The starting design was an antibody Fv modelled against an HTH arsR-type domain-containing protein from unclassified Flavobacteriales.

Target sequence: MINKDNRITQTASLLKAIGHPIRVDIILCLSQNRNMTVTELCNTLDVPQPILSLHLGVLRKLNVLAVKKSGKRSIYSVLDISVKQIINIIYHTRISN

Starting design: VH: QVQLQQSGDDLVKPGASVKLSCKASGYTFTKYKIDWIKQRPGQGLEWIGRINLYLGRIYYNEIFKGKATLTVDISSSTAYIQLSSLSSEDSAVYFCARASSLMSGMDYWGQGTSVTVSS VL: DIQMTQSPASLSASVGETVTITCRTSGDIYDALAWYQQKQGKSPQLLVYNADDLLDGVPSRFSGSGSVTQYTLKISSLQPEDFGNYYCQHSLEAPLTFGGGTKVEIK

Computed backbone of the complex, before any changes:
Amino acid sequence: MINKDNRITQTASLLKAIGHPIRVDIILCLSQNRNMTVTELCNTLDVPQPILSLHLGVLRKLNVLAVKKSGKRSIYSVLDISVKQIINIIYHTRISN
Amino acid sequence: QVQLQQSGDDLVKPGASVKLSCKASGYTFTKYKIDWIKQRPGQGLEWIGRINLYLGRIYYNEIFKGKATLTVDISSSTAYIQLSSLSSEDSAVYFCARASSLMSGMDYWGQGTSVTVSS
Amino acid sequence: DIQMTQSPASLSASVGETVTITCRTSGDIYDALAWYQQKQGKSPQLLVYNADDLLDGVPSRFSGSGSVTQYTLKISSLQPEDFGNYYCQHSLEAPLTFGGGTKVEIK
């Protein structure tokens, strides 16, 4: 059983890590499109690949995103359904328009 | 069938402003990007800027800031470019083009609008 | 800003020859590169995207290659309808600059 203070700290750290505009964009985009290559994400979000790759790395290390190799391509998807749901609720219901 | 229909050619006076339109059809307008490109007679292509409709963001080539203003009307699926303080250097064909999330490039182009600034 | 250096500025070739056009960039563009053909008085048409992906409907005699800072468009077995201007463009980050263009003339 994880002690309550440890769970609060882990929750706060996760929220802090996903609280970057580009990382929110990535999560929202993958929520709508399920599986995307790095190239497709770059083109959709208008983010240069080296910058996007840094943010993808953060989200992958936190197990928010999964990555799958298919030939030369890295294909990303949302792994953490709770993070997906939280970001979508905030974006679509609390911060309208 | 994807189509970008641009407004008709214009002859304008120096110092005036002009607003060109680009009406999109045949696809979900808000899921794509619209870029504007300038081509002077006998010259190459010059990127002006982009409206990323998915993100709701506008990007400019710095050399066109203050000259060009990009706007969009979502309800009519129409993108606009306004060119201000016109001079002979602004005489060109102006293209709009669609960029998709799937590729590095613009897969559909309007027919171009010729702007001529009378000397 | 990423600088795009396209070469040659013009070339003349016979039908059936193979020609190459080169685009060099001032920094890594991570294959975010497109090639366009523009015939006189017409809008540009996309040929190749993502550096080496051929757009559906473009003849297979066109191919793109390269990586990092050097990219090539190859036209194998040049046909009369291939003359015109060719441009590369990067889409790494704004400004999405074009190469200076290459005029291909059929001898």

Residues are numbered sequentially along each chain, not by an antibody scheme. All structures and effects described here were computed, and none was confirmed experimentally.

The heavy chain sat over the end of a target helix (E40 to L45) and the loop after it. Heavy-chain K33 and R50 formed salt bridges with target D46, while N52 hydrogen-bonded to it and Y59 lay against it. Heavy-chain K33 and N52 also bonded to the backbone of target N43 and T44, respectively.

Further along CDR-H2, Y54 met target Q32 and T44, L55 rested on target L45, and R57 paired with target D25. In CDR-H3, S101, L102 and M103 met target T44, E40 and N43. Light-chain Y30, L92 and E93 covered target P48 to P50. This design was the first reference, the best so far against which a variant was compared.

## Variant 1

With heavy-chain S101R/S104N and light-chain A94M, predicted affinity increased. Heavy-chain N104 hydrogen-bonded to target N43, which the shorter serine had only grazed, and R101 kept the contact with target T44. Light-chain M94 reached target D46, where alanine had made no lasting contact. The longer side chains plausibly filled gaps, though none could be credited alone. All three were carried into the new reference.

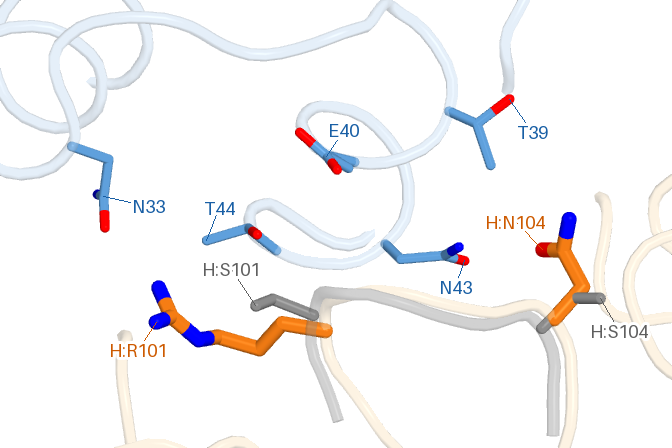
Heavy-chain S101R/S104N near target N33, T39, E40, N43 and T44, with old side chains gray, new ones orange and target residues blue. Only one of the repeated predictions is pictured each time, with dashes for its possible hydrogen bonds; the text counts only contacts that most of the models share.

## Variant 2

Heavy-chain L102V with light-chain Y30W/N50W was predicted to weaken binding. Heavy-chain V102 stayed on target E40 and added a backbone hydrogen bond to target N43. Light-chain W50 settled against target T39, which asparagine had only brushed, but W30 retained just P50 of the target Q49 and P50 pair. The added contacts brought no net benefit, perhaps because two bulky tryptophans fitted this edge poorly.

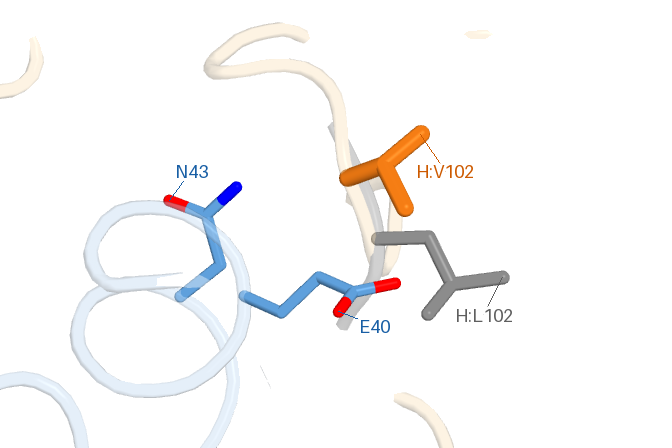
Heavy-chain L102V with target E40 and N43.

## Variant 3

Predicted binding was stronger with heavy-chain Y32E. Neither tyrosine nor glutamate at this CDR-H1 position made a persistent contact with the target, so direct contacts did not explain the gain. An effect on loop shape or local charge, next to heavy-chain K33, was possible. E32 joined the reference.

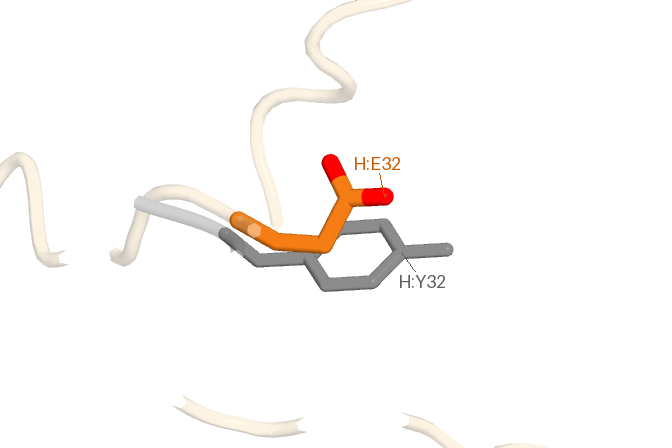
Heavy-chain Y32E, with no target residue close enough to be drawn.

## Variant 4

Heavy-chain N104I decreased predicted affinity sharply. The hydrogen bond to target N43 disappeared, and isoleucine only skimmed target T39 and N43. An amide can donate and accept hydrogen bonds, whereas a branched hydrocarbon can do neither, which suggested that this CDR-H3 position needed to offer N43 a polar partner. The reference kept N104.

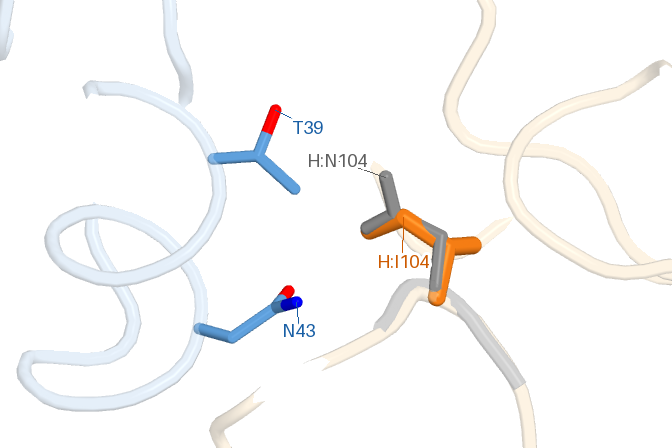
Heavy-chain N104I with target T39 and N43.

## Variant 5

Heavy-chain L55F/Y59G/S100D made predicted binding much weaker. F55 still rested on target L45, and D100, like serine, hardly reached target N43. G59 lost the contact that the tyrosine ring had made with target D46. Removing that ring, which may also have loosened CDR-H2, was a plausible cause, but so was adding an acid near an already acidic surface.

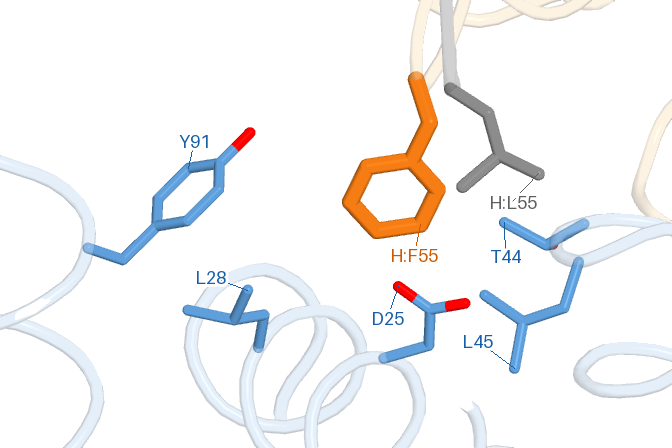
Heavy-chain L55F with target D25, L28, T44, L45 and Y91.

## Variant 6

On its own, heavy-chain R57E was predicted to weaken binding greatly. Arginine had formed a salt bridge with target D25, and the variant could no longer be placed reliably on the target. Reversing the charge probably turned attraction into repulsion, marking this CDR-H2 position as an important anchor.

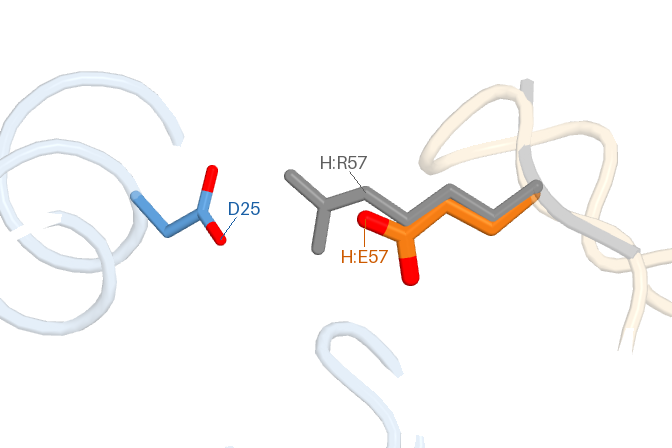
Heavy-chain R57E, laid onto the earlier design's pose, with target D25.

## Variant 7

Predicted affinity fell steeply for heavy-chain K33L with light-chain Y30F/L92D. No dependable binding arrangement emerged, so the new contacts were unknown. Leucine could supply neither the lysine's salt bridge to target D46 nor its hydrogen bond to the target N43 backbone. Light-chain L92D also put a charge where leucine had covered the nonpolar ring of target P48, while Y30F removed a hydroxyl near target Q49. Any of these could have contributed.

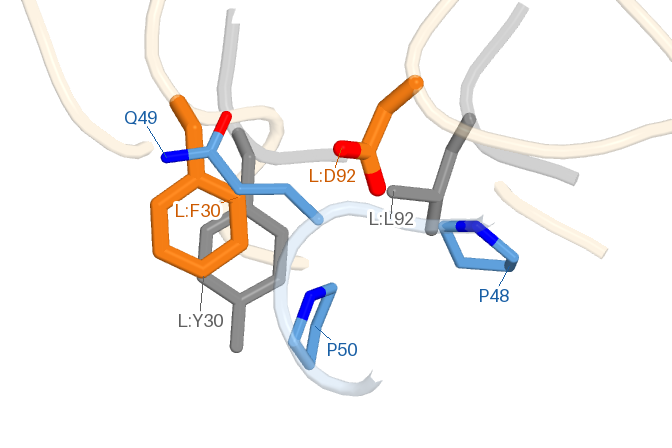
Light-chain Y30F/L92D with target P48, Q49 and P50.

## Variant 8

Heavy-chain L55T left predicted binding essentially unchanged. Threonine lay against target L45 as leucine had, presumably through its methyl group. The position thus tolerated a smaller, partly polar side chain, but with no gain the reference retained L55.

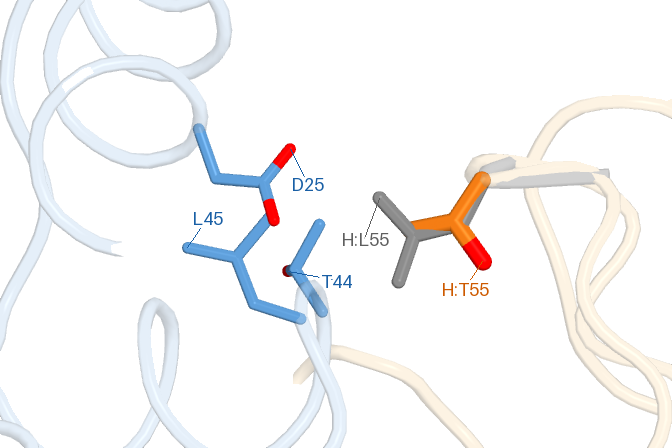
Heavy-chain L55T with target D25, T44 and L45.

## Variant 9

Combining heavy-chain L55F/N104K with light-chain D53N gave far weaker predicted binding. The modelled placement was too uncertain to read contacts from. The old residues had met target L45, hydrogen-bonded to target N43 and grazed target R73, respectively. A long, charged lysine may have been a poor substitute for heavy-chain N104, consistent with that position's sensitivity in variant 4. However, F55 had now appeared in two strongly unfavorable combinations and could not be excluded.

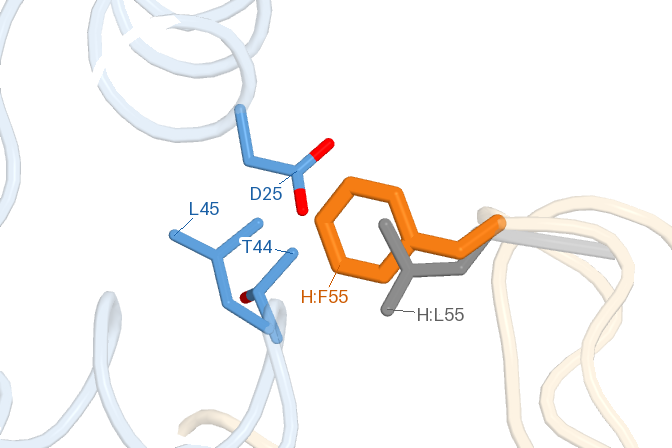
Heavy-chain L55F, laid onto the earlier design's pose, with target D25, T44 and L45.

## Variant 10

For heavy-chain N52S/R101E/N104D, the decrease in predicted affinity was large. The complex had no well-defined arrangement. In the reference, N52 bonded to target D46 and the T44 backbone, R101 both touched and hydrogen-bonded to target T44, and N104 bonded to target N43. Serine may have been too short to bridge two partners, and the two new acids in CDR-H3 may have been repelled by target E40.

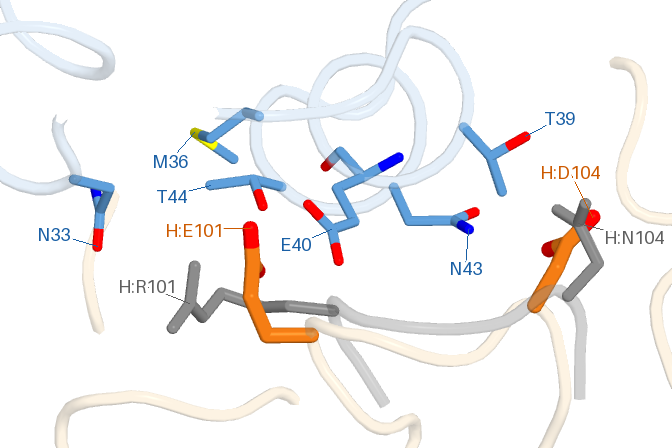
Heavy-chain R101E/N104D, laid onto the earlier design's pose, with target N33, M36, T39, E40, N43 and T44.

## Variant 11

Heavy-chain K33Y/L102F with light-chain E93I was predicted to weaken binding severely. The antibody again found no convincing position. Tyrosine removed a positive charge from beside target D46, while the other replacements altered side chains that had rested on target E40 and P48. Losing heavy-chain K33 was a likely contributor, as in variant 7, although neither variant isolated it.

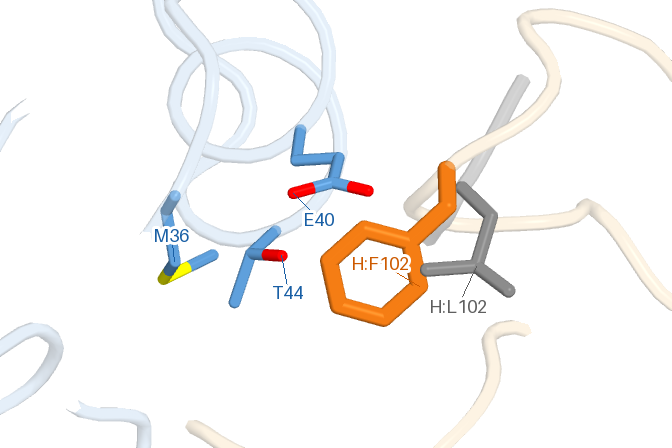
Heavy-chain L102F, laid onto the earlier design's pose, with target M36, E40 and T44.

## Variant 12

Predicted binding was weaker with heavy-chain R101N. Asparagine still touched target T44 but did not hydrogen-bond to it. A bond that heavy-chain Y54 made to target N33 in the reference was also lost. Arginine's reach therefore seemed useful both for meeting T44 and for supporting the neighboring CDR-H2 contacts.

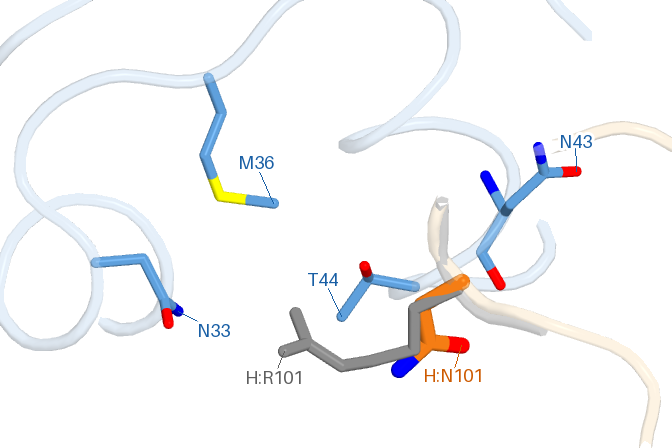
Heavy-chain R101N with target N33, M36, N43 and T44.

## Variant 13

When heavy-chain R101N was joined by light-chain L92A/M94F, predicted affinity decreased relative to the reference. The same hydrogen bonds to target T44 and N33 were missing. Light-chain A92 scarcely reached target P48, while F94 took over methionine's contact with target D46. Since R101N was unfavorable alone, the light-chain pair evidently did not rescue it, but their own effects remained unclear.

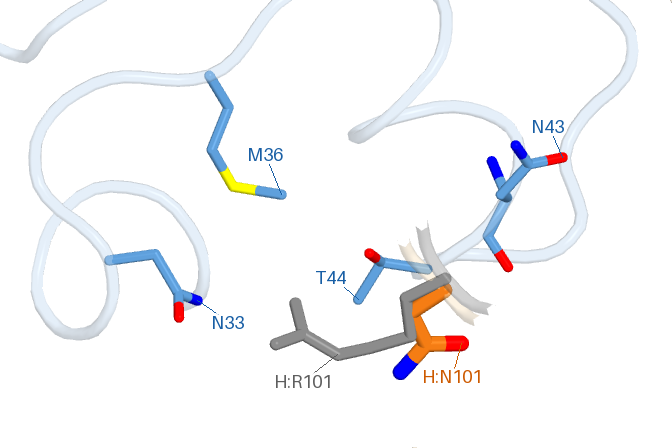
Heavy-chain R101N, from the three-replacement variant, with target N33, M36, N43 and T44.

## Variant 14

Heavy-chain R50A/Y54F with light-chain D52R led to much weaker predicted binding. No trustworthy model of the complex resulted. Alanine could not replace arginine's salt bridge to target D46. Heavy-chain Y54 had lain against target C29 and T44 and hydrogen-bonded to target Q32 and N33, and phenylalanine kept the ring without the hydroxyl. Light-chain D52R also placed a positive charge near target K72, previously only a marginal contact. All three were plausible liabilities.

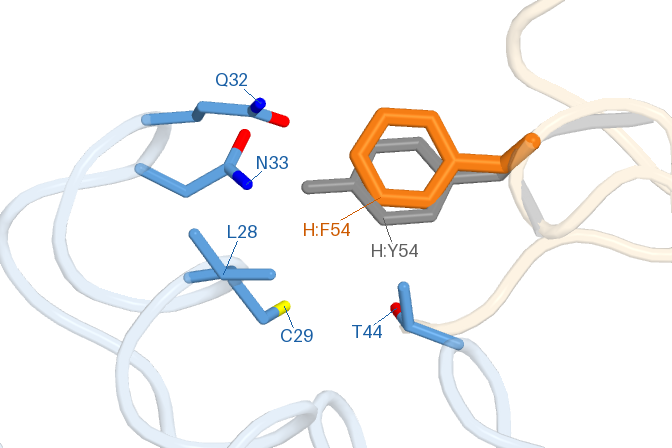
Heavy-chain Y54F, laid onto the earlier design's pose, with target L28, C29, Q32, N33 and T44.

## Variant 15

A large drop in predicted affinity followed heavy-chain R50Y/L102Q with light-chain N50H. Heavy-chain Y50 touched and hydrogen-bonded to target D46 in place of the salt bridge, Q102 stayed on target E40, and light-chain H50 gained a bond to target T39. Heavy-chain Y59 also gained a bond to target D46, and K33 leaned on target N43.

However, heavy-chain R57 lost its salt bridge to target D25, and light-chain L92 and M94 no longer rested on target P48 and D46. The interface appeared to have shifted, with neutral hydrogen bonds failing to compensate for lost charge pairs and packing.

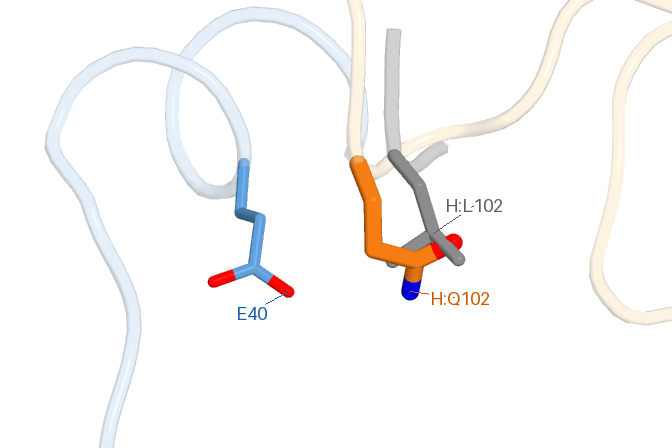
Heavy-chain L102Q with target E40.

## Variant 16

Heavy-chain R50L with light-chain L92V/M94F was predicted to weaken binding substantially. Heavy-chain L50 made only glancing contact with target D46, as did light-chain V92 with target P48 and Q49. Light-chain F94 remained against target D46, and heavy-chain R101 gained a hydrogen bond to target N33. As in variants 14 and 15, the missing heavy-chain R50 salt bridge was a likely cause, though not an isolated one.

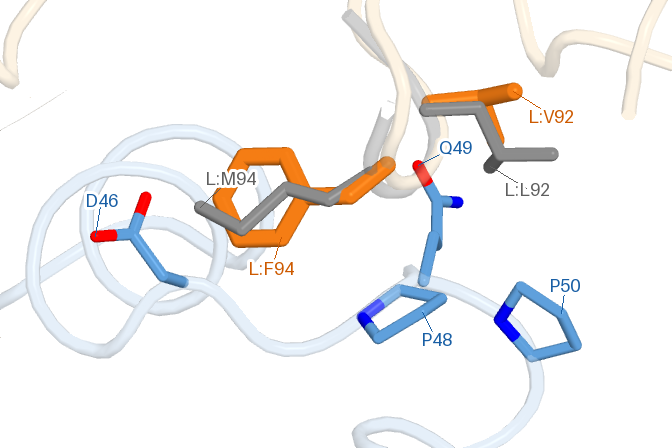
Light-chain L92V/M94F with target D46, P48, Q49 and P50.

## Variant 17

With heavy-chain K33V/R50K and light-chain D53E, predicted binding was far weaker. The antibody's position on the target was unresolved. Both salt-bridge partners of target D46 had changed: valine had no charge, and lysine lacked arginine's broad hydrogen-bonding group. Light-chain D53 had been only marginally near target R73, so the heavy-chain pair seemed the likelier cause. One positive charge here was apparently insufficient.

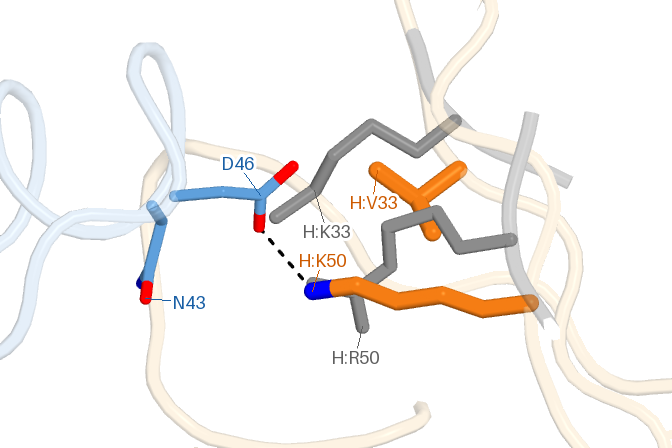
Heavy-chain K33V/R50K, laid onto the earlier design's pose, with target N43 and D46.

## Variant 18

Light-chain L92V alone decreased predicted affinity. Leucine had rested on target P48, whereas valine, one carbon shorter, only brushed target P48 and Q49. Reach seemed to matter as well as hydrophobicity. The loss was smaller than in variant 16, implying that the other replacements there had added to the cost.

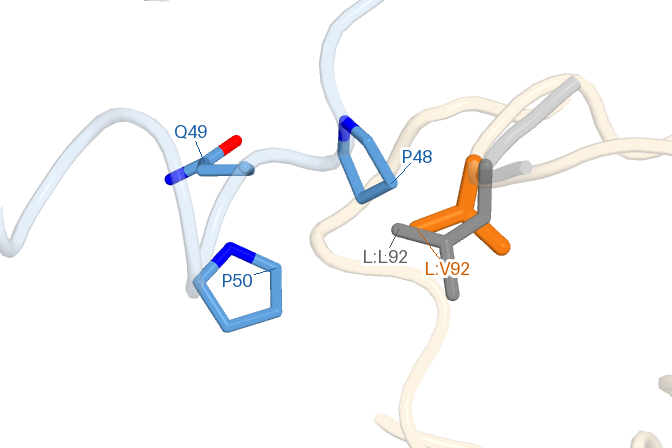
Light-chain L92V with target P48, Q49 and P50.

## The final design

The best design was variant 3, carrying heavy-chain Y32E/S101R/S104N and light-chain A94M. Its predicted binding was much stronger than that of the starting design, and its interface was modelled with moderate confidence.

Final design: VH: QVQLQQSGDDLVKPGASVKLSCKASGYTFTKEKIDWIKQRPGQGLEWIGRINLYLGRIYYNEIFKGKATLTVDISSSTAYIQLSSLSSEDSAVYFCARASRLMNGMDYWGQGTSVTVSS VL: DIQMTQSPASLSASVGETVTITCRTSGDIYDALAWYQQKQGKSPQLLVYNADDLLDGVPSRFSGSGSVTQYTLKISSLQPEDFGNYYCQHSLEMPLTFGGGTKVEIK

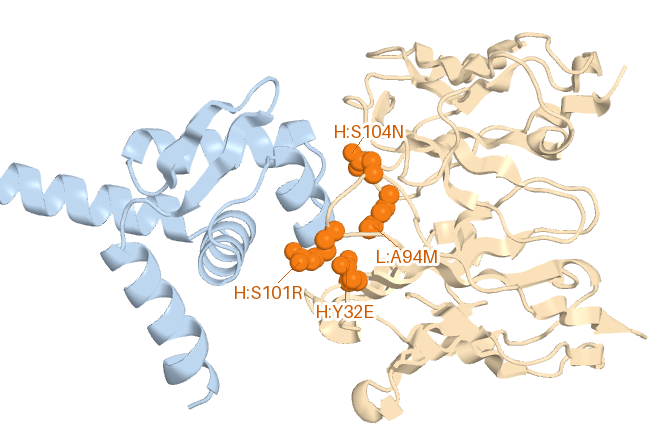
The whole final complex, with the target pale blue, the binder pale orange and side chains that differ from the start as orange spheres.

## What this target wants

The predictions favored positive charges facing the target's aspartates: heavy-chain R57 at D25, and heavy-chain K33 and R50 at D46, supported by N52 and Y59. R57 was tested alone, while the case for the D46 cluster rested on combined replacements.

At the end of the target helix, they favored well-matched hydrogen-bonding side chains: heavy-chain N104 for target N43 and the long R101 for target T44. Heavy-chain Y54 offered a ring and a hydroxyl to the target's C29, Q32 and N33 patch, though it was never replaced alone. Target P48 was best served by a nonpolar side chain with the reach of light-chain L92. Heavy-chain position 55 accepted leucine or threonine, and heavy-chain E32 helped for reasons the contacts did not reveal.

The predictions argued against removing or reversing the positive charges, putting a branched hydrophobic residue at heavy-chain 104, shortening heavy-chain R101 or light-chain L92, and trading established salt bridges for extra contacts elsewhere.